Side-chain choices in a minibinder against ribosomal protein bL21

The target is large ribosomal subunit protein bL21: MFAIIKTSGRQLKVEKDQTIFVEKIDKNEGETITFTDILFINGKIGTPYVENASVTGIIEKQGKAKKIVVYRHNPKSTHKRKLGHRQLFTKVKITELKG

The starting design is a helical minibinder of 94 residues: SHLSPAERREKFREAVIKVFQVIANDAESFMRSAQDVREIMMMLRQVEATFPSLSRIVRQILRLAEEILKKFSERKSQRIKELLEELVELLRQQ

In silico complex, binder last:
Amino acid sequence: MFAIIKTSGRQLKVEKDQTIFVEKIDKNEGETITFTDILFINGKIGTPYVENASVTGIIEKQGKAKKIVVYRHNPKSTHKRKLGHRQLFTKVKITELKG
Amino acid sequence: SHLSPAERREKFREAVIKVFQVIANDAESFMRSAQDVREIMMMLRQVEATFPSLSRIVRQILRLAEEILKKFSERKSQRIKELLEELVELLRQQ
Repeated sequence: MFAIIKTSGRQLKVEKDQTIFVEKIDKNEGETITFTDILFINGKIGTPYVENASVTGIIEKQGKAKKIVVYRHNPKSTHKRKLGHRQLFTKVKITELKG
Repeated sequence: SHLSPAERREKFREAVIKVFQVIANDAESFMRSAQDVREIMMMLRQVEATFPSLSRIVRQILRLAEEILKKFSERKSQRIKELLEELVELLRQQ
């Protein structure tokens, strides 16, 4: 059984016992997080979210992604701007899909 | 919630577009699970009922999904991906 959730402007497939990485959630490691923006679960499509549905997980880690270099998408530019960016993330283990 | 029928249809369209884009982006993985394929087929039947003008492309996908349930095929999974991307585009035009 899978669900498709919307979180932080993204859509993700999730399953029980899967680990996912999402934009930082302001909670401590070991705390529970519940996702309610459920686009699809158990054969049901939301309008836009499925009512009485949720996905529960446990926060395993708060961290920073590796530093990345971001270039503008115009490859013909003679100016390359090196941008240091480290996205904050939360590692979540999915424990329950309800819906 | 006090959505009119037209508003519910529009929200359904928006949700389906997002869901099918996720499925298309990882089509082979979804097609390797018979349960996932059956759930996707249920969703496709709902799309056909809501948007009858899309029946032809929906039925093409359903036929390929039934064949995948009998025997998985990477080639048919890739074809389903392509058709789902086309279906998403047609839904955006609704």

The target site combines the strand residues Ile4, Lys6, Gln11 and Lys13 with the loop residues Met1, Phe2, Glu15, Leu39, Phe40 and Asn42 through Pro48. All structures and outcomes here come from prediction, and nothing has been measured.

Binder Asp26 sits in a loop and has no steady contact with the target. What does D26E do?

Predicted binding is about the same, and the starting design remains the current lead. The longer Glu26 only grazes target Lys13, probably too lightly for their opposite charges to matter.

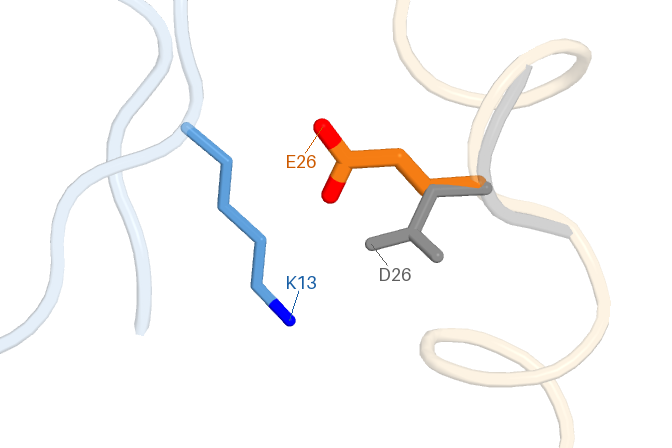
D26E near target Lys13, with the old side chain gray, the new one orange and target residues blue. In every panel, a dashed line is a polar contact in that particular model; only those that persist from model to model count as bonds in the text.

Binder Gln35, in helix 3, rests against target Met1. How does the bulkier Q35W fare?

The mutant scores level with the current lead and is set aside. Trp35 also lies against Met1, where a large ring apparently offers no advantage.

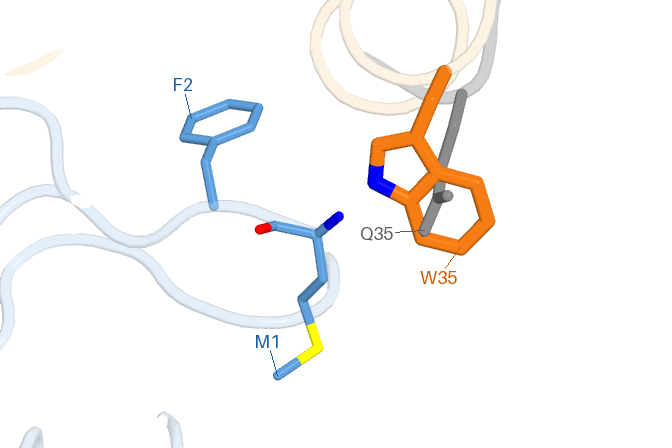
Q35W with target Met1 and Phe2.

Binder Met43, in helix 3, touches target Phe40 and Ile45. What follows from M43W?

This mutant is a poorer predicted binder. Trp43 keeps both partners and adds target Gly43, but binder Val19 loses target Ile4 and Leu39. The ring may push the binder out of its seat.

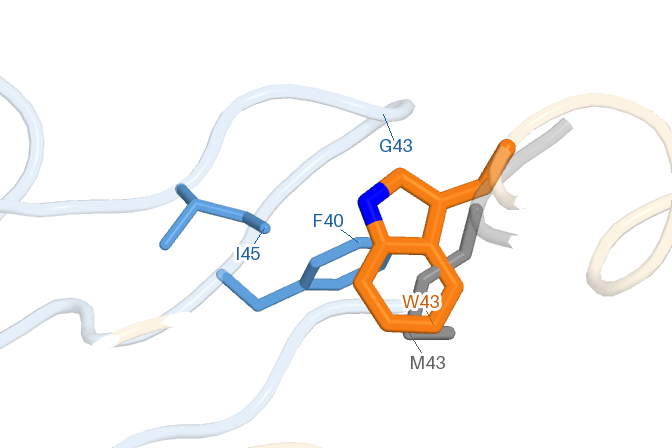
M43W with target Phe40, Gly43 and Ile45, the old binder overlaid on the new pose.

What happens when M43G removes that same side chain from beside target Phe40 and Ile45?

The predicted gain is large, and the mutant becomes the current lead. Binder Gly43 forms a hydrogen bond with target Gly43, backbone to backbone, while binder Phe20 reaches target Ile45 and binder Glu39 reaches target Met1. Together with the tryptophan result, this suggests that bulk here holds the two chains apart.

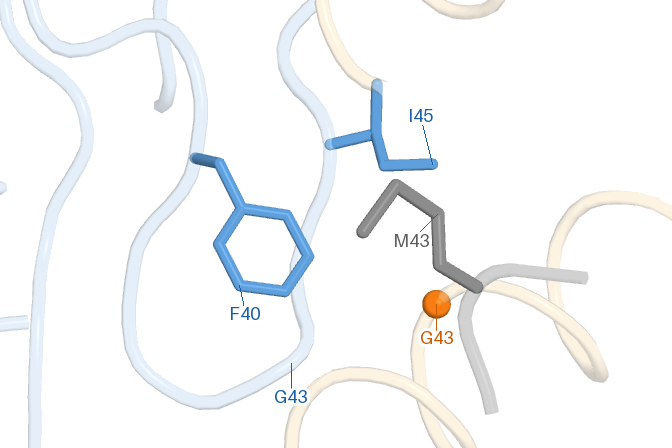
M43G with target Phe40, Gly43 and Ile45.

Binder Phe30, in helix 2, lies against target Phe2 and Lys13. What is the effect of F30L?

Expected affinity hardly changes, and Phe30 stays. Leu30 has no stable partner, but binder Arg8 gains hydrogen bonds to target Thr47, which may offset the loss.

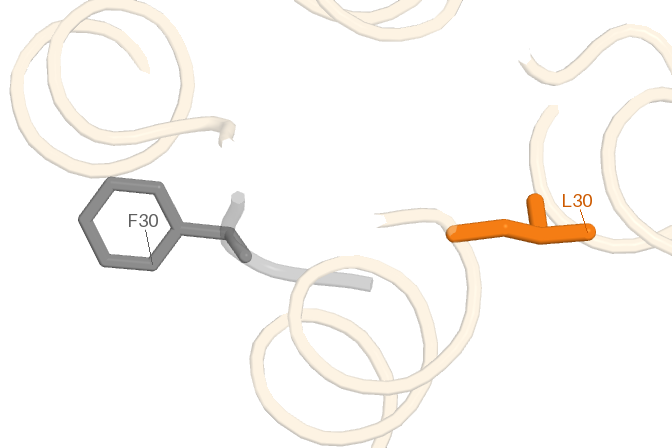
F30L, the old binder overlaid on the new pose, with no target residue near enough to draw.

Binder Val19, in helix 1, meets target Leu39 and Phe40. How does V19R compare?

It scores far below the current lead. The mutant cannot be placed reliably on the target, so its contacts are unknown. A long, charged side chain probably fits badly into this nonpolar patch.

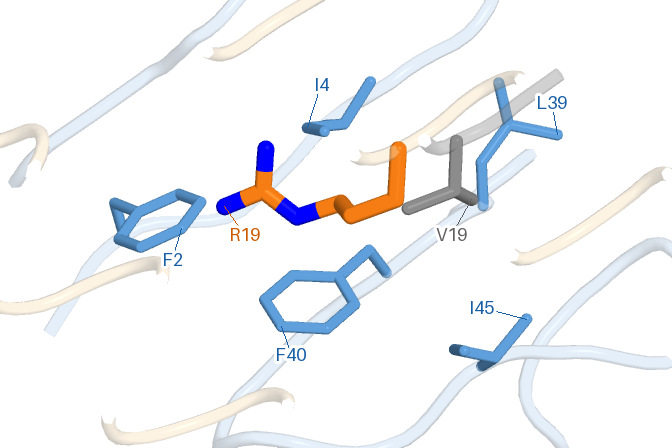
V19R overlaid on the earlier pose, with target Phe2, Ile4, Leu39, Phe40 and Ile45.

What does Q35L do in place of the binder glutamine that touches target Met1?

Predicted binding is essentially unchanged, and the mutation is not kept. Leu35 makes no lasting contact, which suggests that this position contributes little.

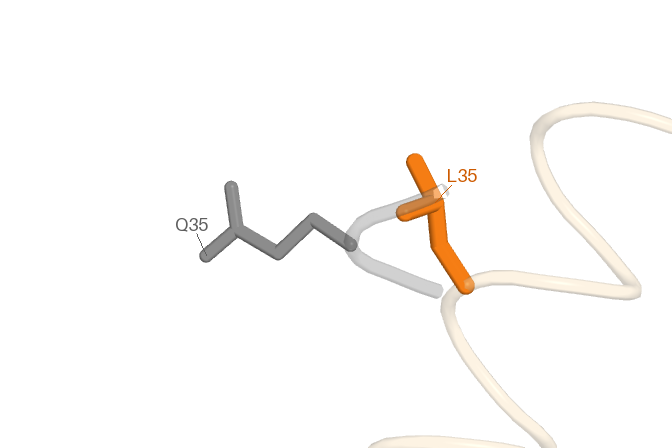
Q35L, the old binder overlaid on the new pose, with no target residue within drawing range.

Binder Lys18, in helix 1, touches target Gln11 and Leu39 and lies near target Lys6. What comes of K18L?

The mutation is predicted to strengthen binding and joins M43G in the current lead. Leu18 retains the contacts with Gln11 and Leu39. The likely benefit is that it does so without holding a positive charge next to Lys6.

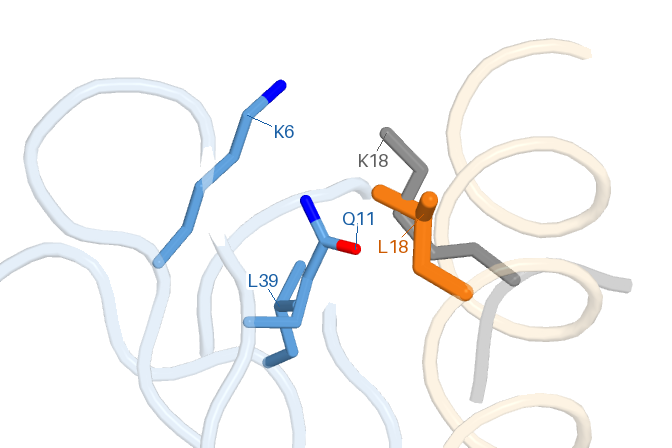
K18L with target Lys6, Gln11 and Leu39.

Binder Glu39, in helix 3, sits against target Met1, Phe40 and Asn42. How does E39I fare?

It brings a large predicted loss. Ile39 trades Met1 for target Phe2 and keeps the other two, while binder Lys11 loses target Thr47 and Pro48. Despite its nonpolar neighbours, the position may need the charge or shape of glutamate.

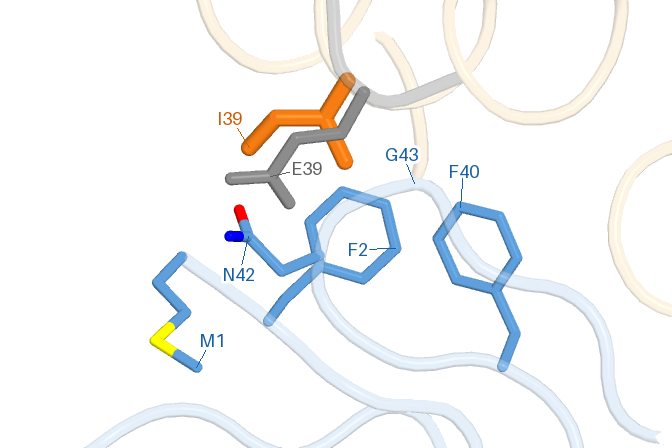
E39I with target Met1, Phe2, Phe40, Asn42 and Gly43.

Binder Val47, in helix 3, just brushes target Ile45. What does V47L do?

The mutant is a much poorer predicted binder. Leu47 reaches target Thr47, but binder Val16 and Phe20 part from target Ile45, and binder Val19 from target Phe40. Extra length on helix 3 seems to displace helix 1.

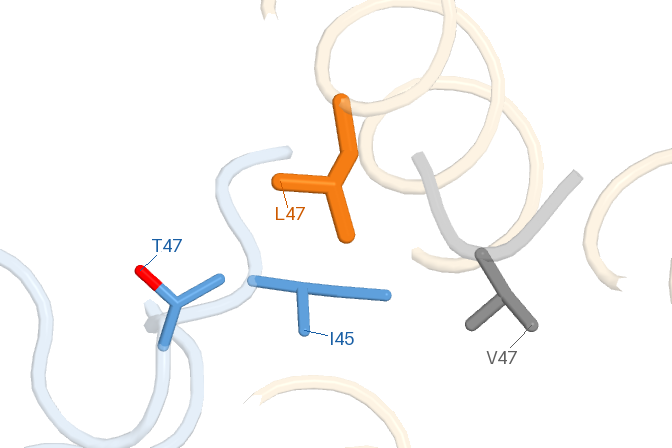
V47L with target Ile45 and Thr47, the old binder overlaid on the new pose.

Binder Leu18 contacts target Gln11 and Leu39. What is the result of L18P?

It is expected to reduce affinity sharply. Pro18 touches the same residues, yet binder Val16, Val19 and Phe20 lose contacts with target Phe40 or Ile45. Proline cannot donate a backbone hydrogen bond and probably distorts helix 1.

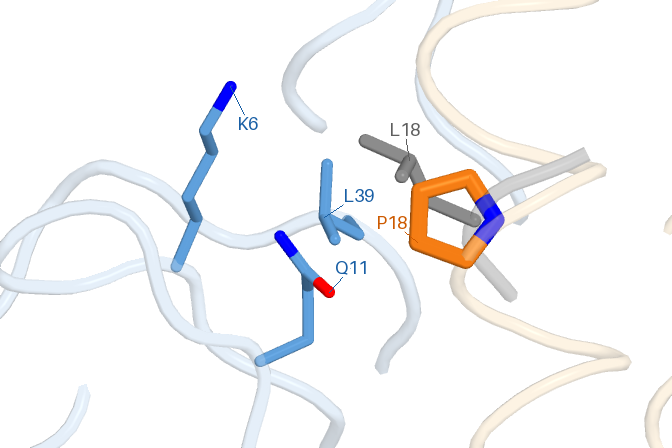
L18P with target Lys6, Gln11 and Leu39.

F30Y adds a hydroxyl to the binder ring that meets target Phe2 and Lys13. How does it compare?

It scores below the current lead. Tyr30 keeps Lys13 but exchanges Phe2 for target Ile4, and binder Arg32 comes close to the similarly charged Lys13. Since leucine is tolerated, the cost may lie in accommodating the hydroxyl more than in losing Phe2.

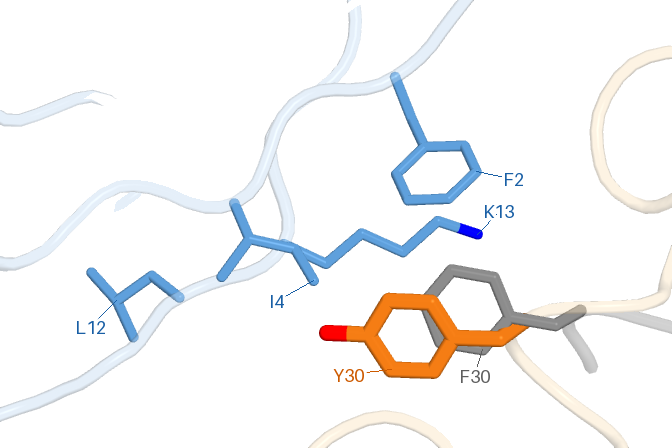
F30Y with target Phe2, Ile4, Leu12 and Lys13.

Binder Val22, in helix 1, rests on target Ile4 and Gln11. What does V22I, one carbon larger, do?

The mutation is predicted to weaken binding greatly. Ile22 keeps both partners, but binder Leu18 loses target Gln11 and binder Lys11 loses target Pro48. There may be too little room against the strands for anything larger than valine.

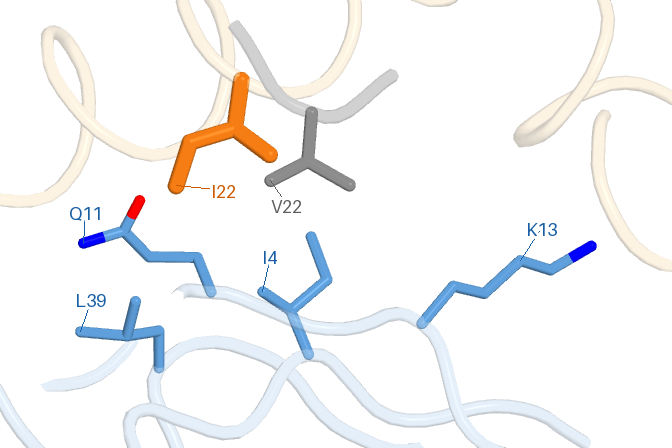
V22I with target Ile4, Gln11, Lys13 and Leu39.

In the current lead, binder Gln35 touches target Met1 and forms a hydrogen bond to its backbone. What follows from Q35E?

The two designs score about alike, so Gln35 stays. Glu35 preserves both interactions, and the position appears as indifferent to this charge as to tryptophan or leucine.

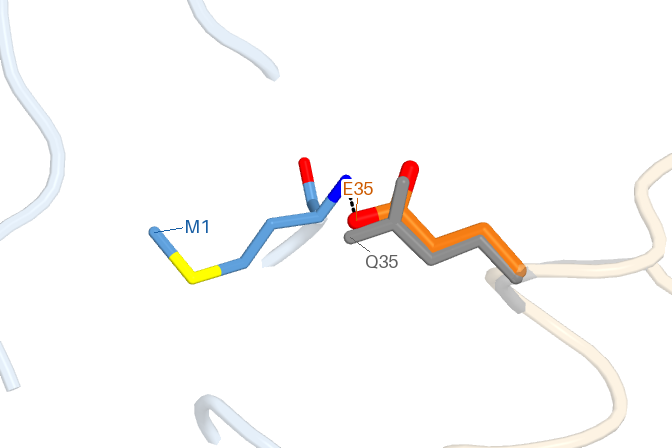
Q35E with target Met1.

E39R reverses the charge of the binder glutamate beside target Met1, Phe40 and Asn42. How does it fare?

The predicted loss is large. Arg39 stays against Met1 and forms a hydrogen bond to Asn42, but it leaves Phe40, and binder Phe20 leaves target Ile45. The new bond apparently cannot replace the fit or charge of glutamate.

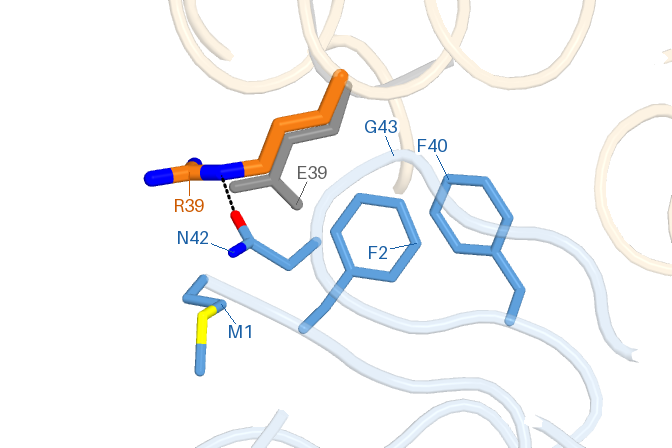
E39R with target Met1, Phe2, Phe40, Asn42 and Gly43.

What about E39M, which swaps that same glutamate for a flexible, uncharged side chain?

This mutant also scores far below the current lead. Of glutamate's partners, Met39 retains only target Asn42. With branched, positive and flexible nonpolar replacements all disfavored, the carboxylate itself may matter, though no salt bridge appears to explain why.

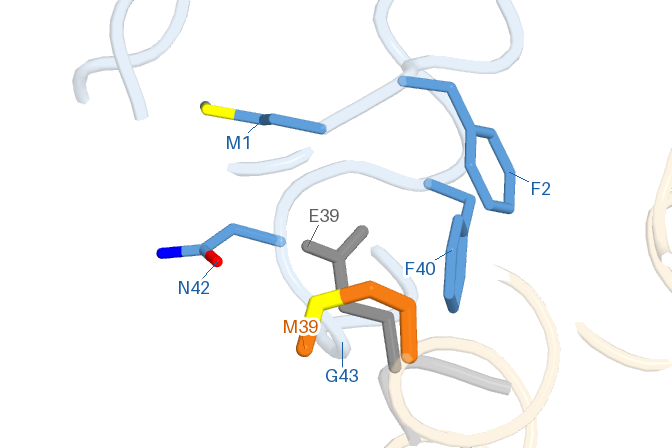
E39M with target Met1, Phe2, Phe40, Asn42 and Gly43.

Binder Phe12, in helix 1, spans target Ile45 and Thr47. What is the effect of F12I?

It is expected to reduce affinity greatly. Ile12 touches only Thr47, and binder Lys11 loses its own contact with that residue. The shorter side chain probably lacks the reach to cover this loop.

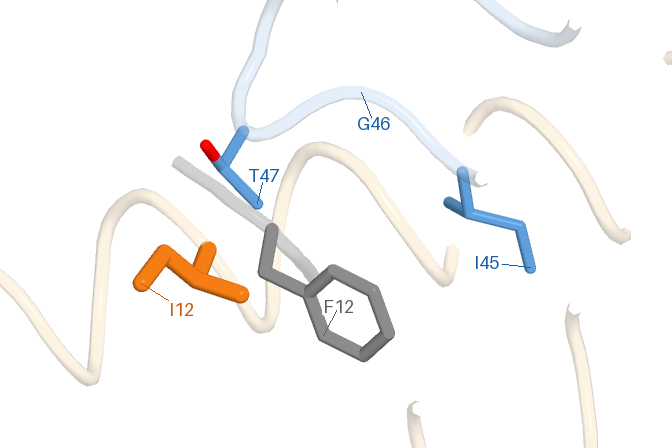
F12I with target Ile45, Gly46 and Thr47.

The best design of the series carries K18L/M43G and is a far better predicted binder than the start, with a confidently modelled interface: SHLSPAERREKFREAVILVFQVIANDAESFMRSAQDVREIMMGLRQVEATFPSLSRIVRQILRLAEEILKKFSERKSQRIKELLEELVELLRQQ

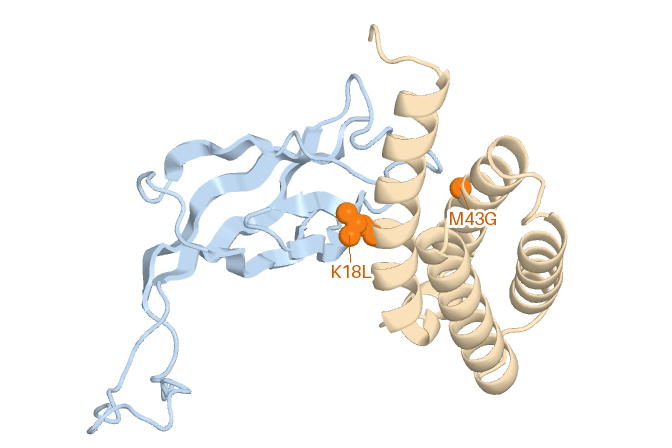
The final complex, with the target pale blue, the binder pale orange and K18L/M43G marked by orange spheres.

The predictions favor a closely fitted, nonpolar face on binder helix 1. Phe12, Val16 and Phe20 gather around target Ile45, Val19 meets target Leu39 and Phe40, and Val22 meets target Ile4 and Gln11. Binder position 12 does better with an aromatic ring, positions 19 and 22 with compact valines, and position 18, near target Lys6, with an uncharged residue that suits a helix, such as leucine.

On binder helix 3, they favor glutamate at 39, valine at 47 and glycine at 43, where the backbone can bond directly to the target loop. Position 35 tolerates varied side chains, and position 30 in helix 2 accepts phenylalanine or leucine more readily than tyrosine. The binder changes to avoid are added bulk at 22, 43 or 47, positive charge at 18 or 19, proline at 18, loss of the ring at 12 and replacement of Glu39.